# Tuning a minibinder against a lumazine-binding protein

The starting design is a helical minibinder of 72 residues that lays its second helix across strands and a helix of its target, a lumazine-binding protein from Pseudoalteromonas.

Target: MKKYQCFLFLVTLLHTPISAAQSDDETAIRAAINKYFAAFSEANAQNLQDVFLPEMQMIGNVRGKPWILQGDKLAEGLKTRAPETLKTRVYFIDITHDAAMAKVNNVNVETGTAYTDYLFFLKVQNEWKIAHKGYTRFKQTVIPELP

Starting design: EEEKVKIKNDEDIEEFIDDVDDTVLSFYYVELQNAKEAGEEAKEEVIEEVAEFLDIDDDAVEIVLKAWKARR

Predicted complex (target, then binder):
Amino acid sequence: MKKYQCFLFLVTLLHTPISAAQSDDETAIRAAINKYFAAFSEANAQNLQDVFLPEMQMIGNVRGKPWILQGDKLAEGLKTRAPETLKTRVYFIDITHDAAMAKVNNVNVETGTAYTDYLFFLKVQNEWKIAHKGYTRFKQTVIPELP
Amino acid sequence: EEEKVKIKNDEDIEEFIDDVDDTVLSFYYVELQNAKEAGEEAKEEVIEEVAEFLDIDDDAVEIVLKAWKARR
Repeated sequence: MKKYQCFLFLVTLLHTPISAAQSDDETAIRAAINKYFAAFSEANAQNLQDVFLPEMQMIGNVRGKPWILQGDKLAEGLKTRAPETLKTRVYFIDITHDAAMAKVNNVNVETGTAYTDYLFFLKVQNEWKIAHKGYTRFKQTVIPELP
Repeated sequence: EEEKVKIKNDEDIEEFIDDVDDTVLSFYYVELQNAKEAGEEAKEEVIEEVAEFLDIDDDAVEIVLKAWKARR
């Protein structure tokens, strides 16, 4: 009367082969996202230069006004900032051919200051790079647990 | 026509800095330092730009940016 284990095993086998091709692109994008987060947590401007396209631009809402910045200027400004203890999350990665969008979040665990970023990626010369960032800043009242 | 944020004391400074994005403040801090090295005209141009974007008085710009850097 307890035959459910055979069905669960078959379902598990069917899922494994499907992810291989997207796993390579997704793995590279996740690595770029982690290096992006590490730039802020370590105050490491080189990490941004490594993952940004030279043309990278960002836009956010700052006090109700659009704020536009070049990626190299973000990296330059990062040299004036201190390291942070961040909790991070990747909500999704959506990949189509040589373009992708990721929604990500980071929160400073001491202050509750959070950023939600919508990162637009392009695959250029077989590397995934951040081409654009749209973002918002807010105070996050529920800070996810550290792993 | 919009009202400017009044920066009169340390509490006003801290509240304002906490409300503004570190990305913005770090960029303008660097721009102001570069402009100071380039000369008084460049410095005044950056101050006017920052004051306009942040809706604060010109004389509050350096106060805010220096206070931000000292707390970071």

The binder's Val24, Phe27, Tyr28 and Phe53 gather around target Trp67. Its Asp18, Asp19 and Asp55 form salt bridges with target Lys139, Arg63 and Lys65, respectively.

All structures and outcomes here are computed predictions, unverified by measurement. Each variant makes substitutions in the binder and is compared with the working design, the best so far.

## 1. Positions 20 and 27

Problem: Val20 grazes target Arg63 and Arg137, while Phe27 rests against target Trp67, Leu69 and Lys73. Does changing valine 20 to phenylalanine and phenylalanine 27 to methionine enhance predicted binding?

Solution: No, it reduces predicted binding. No reliable pose emerges, so contacts cannot show which substitution is responsible.

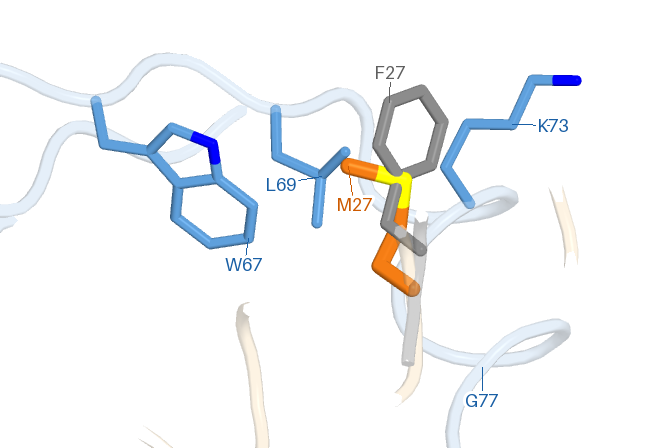
Phenylalanine 27 to methionine, with the old side chain gray, the new one orange, and target Trp67, Leu69, Lys73 and Gly77 blue. These views use one predicted model apiece and draw its polar contacts as dashes; the text goes by what most predictions agree on, which may be fewer bonds.

## 2. Positions 18 and 20

Problem: Asp18 pairs with target Lys139 and makes a backbone hydrogen bond to Arg137, which binder Val20 brushes. Does changing aspartate 18 to glutamate and valine 20 to lysine strengthen or weaken the modelled complex?

Solution: It greatly weakens the modelled complex, leaving the binder's placement uncertain. Both variants replacing Val20 suffer, which may indicate a preference for valine, though neither isolates it.

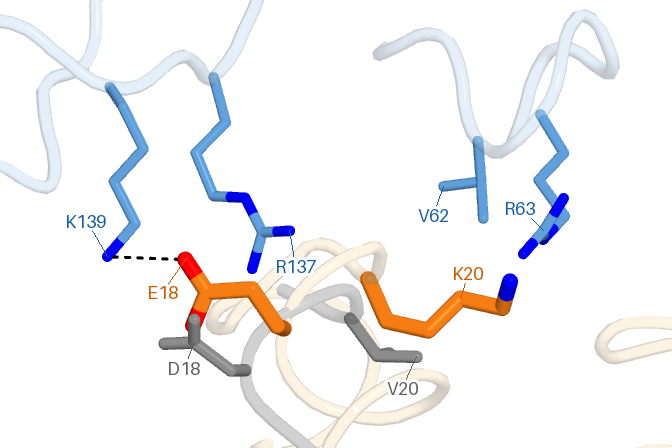
Valine 20 to lysine and aspartate 18 to glutamate, with target Val62, Arg63, Arg137 and Lys139.

## 3. Positions 23 and 53

Problem: Thr23 touches target Leu74, and Phe53 lies against target Val62, Lys65 and Trp67. Is a variant taking threonine 23 to tryptophan and phenylalanine 53 to tryptophan predicted to bind more tightly, and so worth synthesizing?

Solution: No, it is predicted to bind worse. There is no dependable pose, but either large ring might crowd the interface.

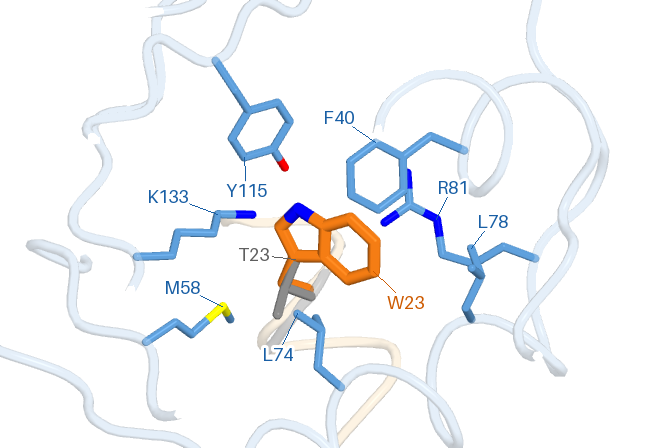
Threonine 23 to tryptophan, with target residues including Met58, Leu74, Arg81 and Tyr115.

## 4. Position 66

Problem: Lys66, in the fourth helix, has no lasting target contact. What does lysine 66 to leucine do to complex formation?

Solution: It is predicted to leave complex formation unaffected, probably because leucine also stays clear of the target. Lysine is retained.

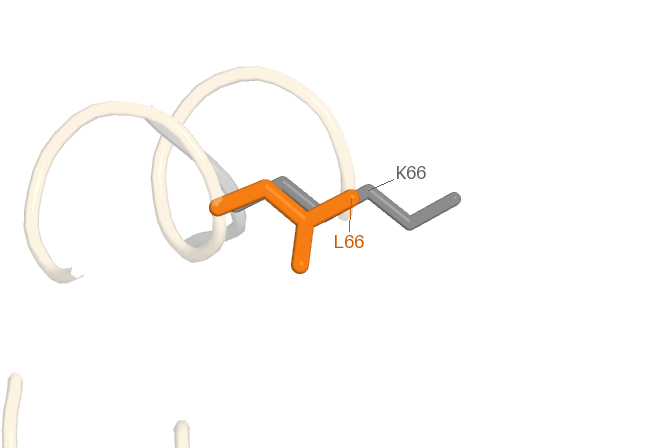
Lysine 66 to leucine, with no target residue near enough to draw.

## 5. Positions 27 and 54

Problem: Phe27 meets target Trp67, Leu69 and Lys73, while Leu54 skims target Arg63. How would predicted binding shift with phenylalanine 27 to tyrosine and leucine 54 to isoleucine?

Solution: It is not expected to shift. Both replacements keep the same contacts, plausibly because one remains aromatic and the other hydrophobic. Neither is adopted.

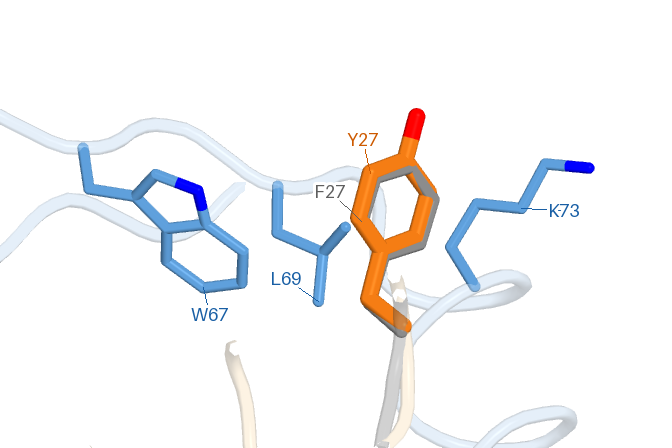
Phenylalanine 27 to tyrosine, with target Trp67, Leu69 and Lys73.

## 6. Position 72

Problem: The binder's terminal Arg72 only grazes target Ala82. You need a binder at least as good as the working design. Does arginine 72 to glutamine clear that bar?

Solution: Yes, and it is predicted to surpass it. Gln72 settles against target Arg81, where a neutral amide probably fits better than another positive charge. The substitution is kept.

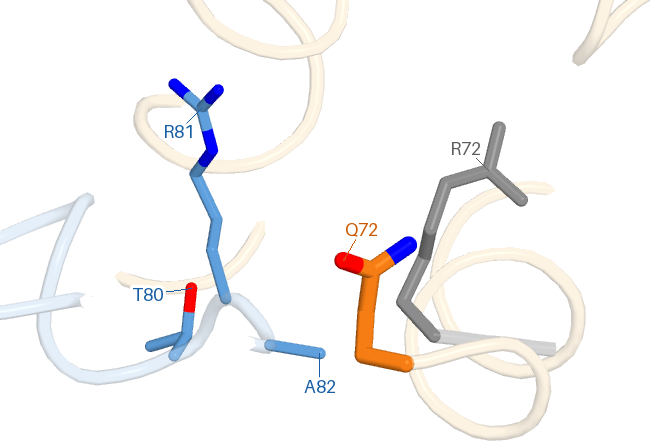
Arginine 72 to glutamine, with target Thr80, Arg81 and Ala82.

## 7. Position 54

Problem: Leu54, in the third helix, lightly touches target Arg63. Does leucine 54 to arginine enhance computed binding?

Solution: No, predicted binding drops sharply, and no trustworthy pose remains. Since isoleucine appears tolerated, the charge may disturb the binder's own packing or repel target Arg63.

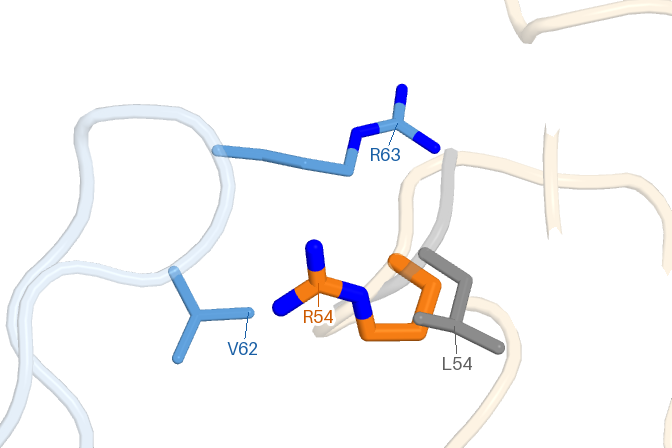
Leucine 54 to arginine, with target Val62 and Arg63.

## 8. Position 19

Problem: Asp19, in the first helix, forms a salt bridge with target Arg63 and a backbone hydrogen bond to Arg137. Does aspartate 19 to lysine strengthen or weaken the modelled complex?

Solution: It severely weakens the predicted complex. Lys19 hardly reaches either arginine, probably through charge repulsion. Binder Asp18 and Asp55 also lose their salt bridges, and Lys69 its hydrogen bond to target Thr80.

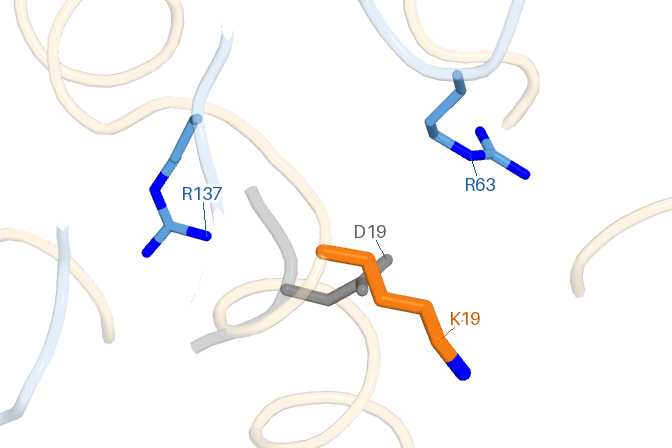
Aspartate 19 to lysine, with target Arg63 and Arg137.

## 9. Position 72

Problem: Gln72 leans on target Arg81. Judged by predicted affinity, is the glutamine 72 to valine variant worth synthesizing?

Solution: No, it is expected to bind less well. Val72 merely brushes target Thr80 and Ala82, and Thr80 loses packing from binder Tyr29 and Trp68 and its hydrogen bond with Lys69. Valine may be too short to secure this edge.

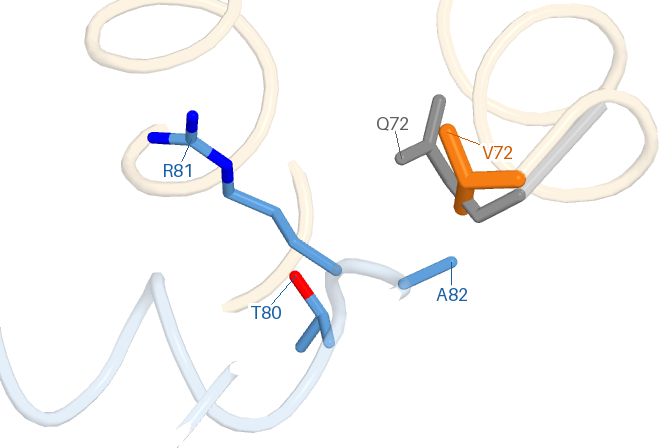
Glutamine 72 to valine, with target Thr80, Arg81 and Ala82.

## 10. Positions 30 and 72

Problem: Val30 sits against target Glu76, and Gln72 against target Arg81. What do valine 30 to histidine and glutamine 72 to tyrosine do to complex formation?

Solution: Complex formation is predicted to be strongly disfavored. Either ring could be too bulky, but without a credible pose the cause stays open.

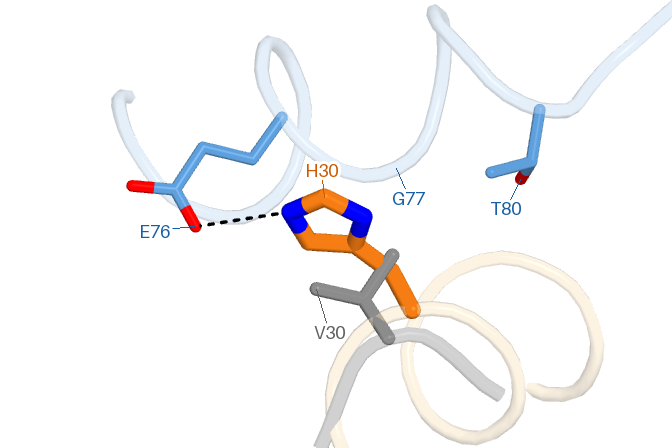
Valine 30 to histidine, with target Glu76, Gly77 and Thr80.

## 11. Positions 19 and 69

Problem: Asp19 pairs with target Arg63, while Lys69 touches target Thr80 and hydrogen-bonds to its backbone. How would modelled binding shift with aspartate 19 to tryptophan and lysine 69 to leucine?

Solution: It is expected to weaken. Trp19 lies against Arg63 and keeps the backbone bond to target Arg137, while Leu69 scarcely meets Thr80. Losing the salt bridge, Lys69's hydrogen bond or both could explain this.

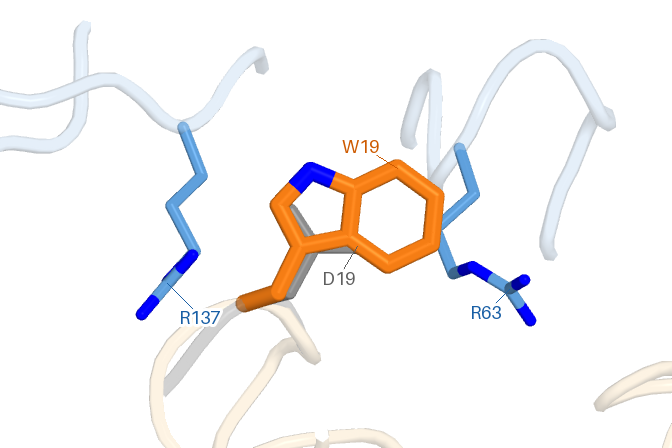
Aspartate 19 to tryptophan, with target Arg63 and Arg137.

## 12. Position 22

Problem: Asp22, at the start of the second helix, grazes target Arg81 and Tyr115. Is the aspartate 22 to proline variant at least as good as the working design?

Solution: Yes, it is predicted to be better, and is carried forward. Pro22 nestles against target Arg81 and Arg137, and its rigid ring may steady the helix's first turn. This apparently outweighs losing the salt bridge to target Lys139, packing against Tyr135 and the hydrogen bond to Thr80.

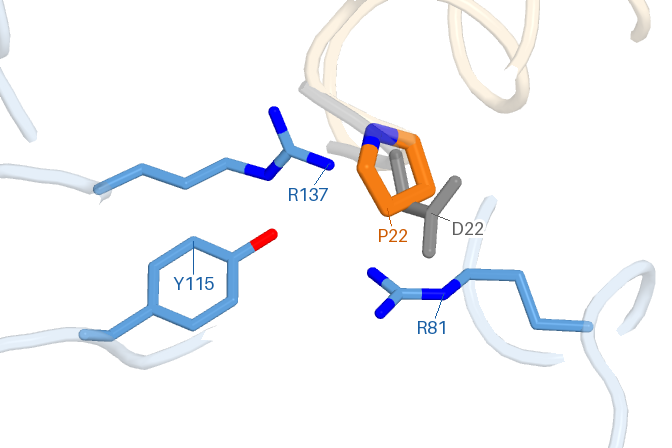
Aspartate 22 to proline, with target Arg81, Tyr115 and Arg137.

## 13. Position 2

Problem: Glu2, in the opening loop, makes no persistent target contact. Is glutamate 2 to arginine expected to enhance binding?

Solution: No, predicted binding is essentially unaltered, so glutamate stays. Arg2 hydrogen-bonds to the backbone of target Arg63, but a bond from a possibly mobile end may add little.

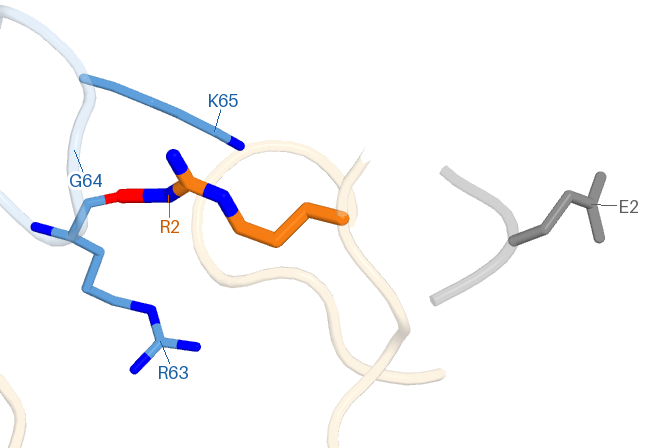
Glutamate 2 to arginine, with the old binder laid onto the new pose beside target Arg63, Gly64 and Lys65.

## 14. Positions 26 and 57

Problem: Ser26 contacts target Gly77 and Arg81, whereas binder loop residue Asp57 has no steady partner. Does changing serine 26 to proline and aspartate 57 to glutamate strengthen or weaken the predicted complex?

Solution: It greatly weakens the modelled complex. Pro26 keeps serine's contacts and Glu57 gains none, but binder Pro22 trades target Arg81 for Thr113 and Tyr115. A proline inside the helix may distort it, although that substitution is not tested alone.

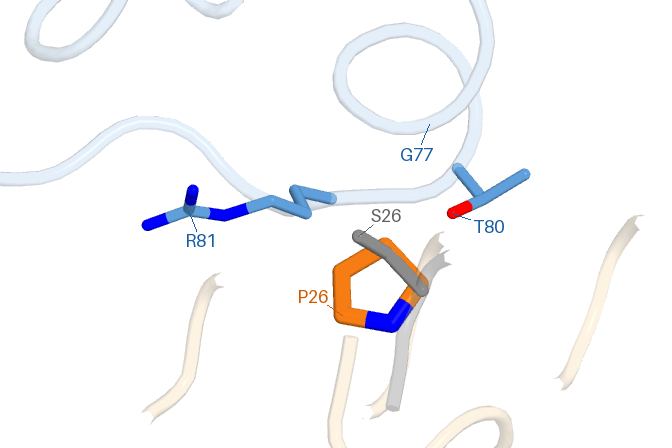
Serine 26 to proline, with target Gly77, Thr80 and Arg81.

## 15. Positions 23 and 26

Problem: Thr23 now only skims target residues including Met58, Trp67 and Leu74, while Ser26 meets target Gly77 and Arg81. Going by predicted affinity, is a variant taking threonine 23 to serine and serine 26 to alanine worth synthesizing?

Solution: Yes, it is likely worth it, since predicted binding improves, and both substitutions join the working design. Ser23 tucks against Trp67, and Ala26 preserves the old contacts. A smaller residue 23 may allow a closer fit, and alanine favors helices, but their contributions cannot be separated.

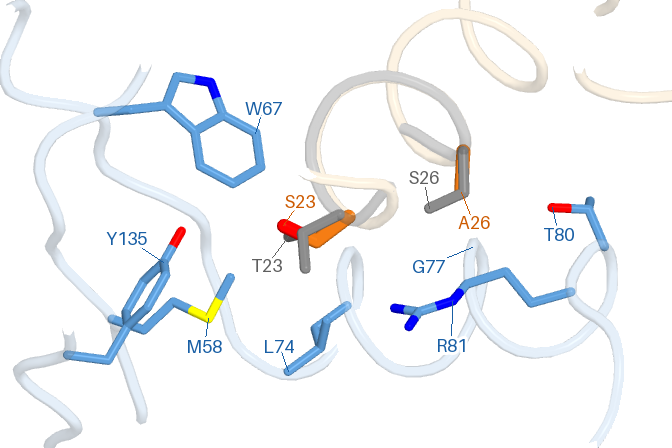
Threonine 23 to serine and serine 26 to alanine, with target residues including Trp67, Leu74, Gly77 and Arg81.

## 16. Positions 53 and 54

Problem: Phe53 covers target Val62, Lys65 and Trp67, and Leu54 now makes a backbone hydrogen bond to target Arg63. What do phenylalanine 53 to leucine and leucine 54 to aspartate do to complex formation?

Solution: Complex formation is predicted to be disfavored. Asp54 keeps the backbone bond, but Leu53 loses its packing and backbone bond with Lys65, and binder Phe16 leaves Arg63. Reduced hydrophobic bulk may outweigh new contacts elsewhere with target Tyr115 and Lys73.

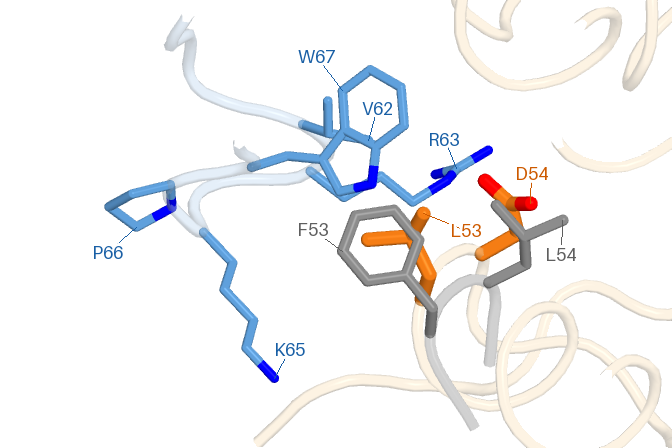
Phenylalanine 53 to leucine and leucine 54 to aspartate, with target Val62, Arg63, Lys65, Pro66 and Trp67.

## 17. Positions 2 and 34

Problem: Glu2 lacks a steady target partner, and Asn34, in the second helix, brushes target Glu76. How would computed binding shift with glutamate 2 to arginine and asparagine 34 to lysine?

Solution: It is predicted to strengthen, and both are kept. Arg2 hydrogen-bonds to the backbone of target Gly64 and rests on Lys65, while Lys34 forms a salt bridge with target Glu76. These gains seemingly outweigh a lost hydrogen bond to target Tyr115 and close like charges (Lys34 near target Lys73, binder Glu31 near Glu76). Arg2 alone made little difference, which points toward Lys34, though that test used an earlier working design.

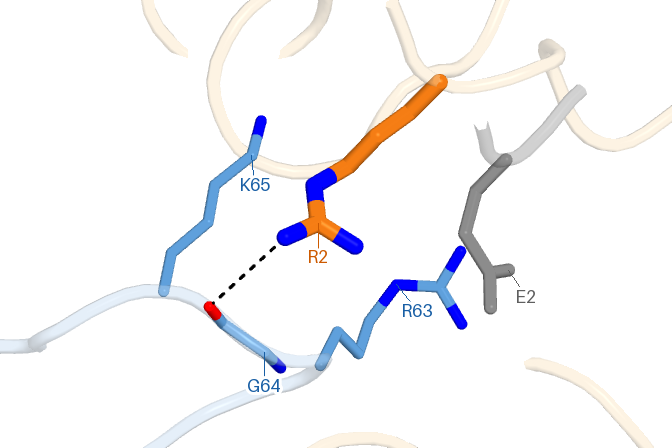
Glutamate 2 to arginine, with target Arg63, Gly64 and Lys65.

## 18. Position 10

Problem: Asp10, in the first helix, has no stable target contact. Is the aspartate 10 to glutamate variant at least as good as the working design?

Solution: Yes, it is predicted to match it, probably because Glu10 likewise stays off the interface. Aspartate remains.

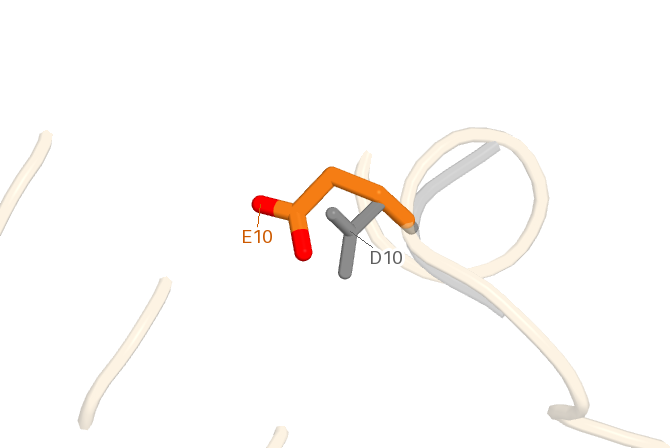
Aspartate 10 to glutamate, with no target residue near enough to draw.

## The resulting design and what the target wants

The best design comes from variant 17 and is predicted to bind far better than the start: EREKVKIKNDEDIEEFIDDVDPSVLAFYYVELQKAKEAGEEAKEEVIEEVAEFLDIDDDAVEIVLKAWKARQ

It carries Arg2, Pro22, Ser23, Ala26, Lys34 and Gln72.

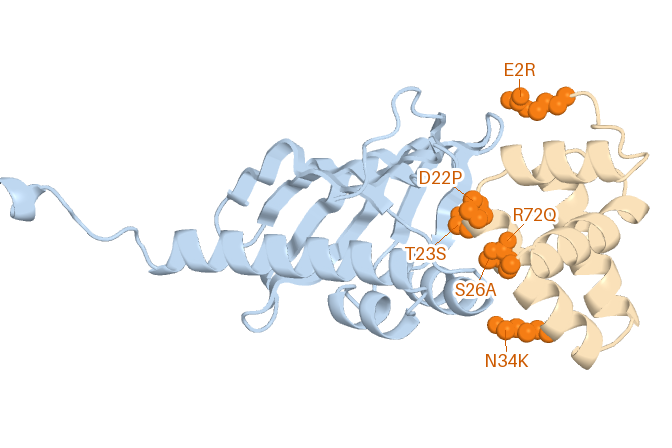
The final complex, with the target pale blue, the binder pale orange and side chains differing from the start as orange spheres.

The predictions favor a hydrophobic cluster of binder Val24, Phe27, Tyr28 and Phe53 around target Trp67, with tyrosine apparently acceptable at 27. They favor an acid at 19 facing target Arg63, and leucine or isoleucine at 54. Binder Asp21 and Asp55, never varied, engage target Tyr135 and Lys65.

Along the second helix, they favor proline at 22, small residues at 23 and 26, and probably lysine at 34 opposite target Glu76, here accompanied by Arg2. At 72, neutral glutamine suits target Arg81 and hydrogen-bonds to the backbone of Ala82.

The clearest things to avoid are positive charge at 19 or 54 and valine at 72. Paired substitutions also caution against replacing Val20 or Phe53, adding rings at 23 or 30, and placing proline at 26.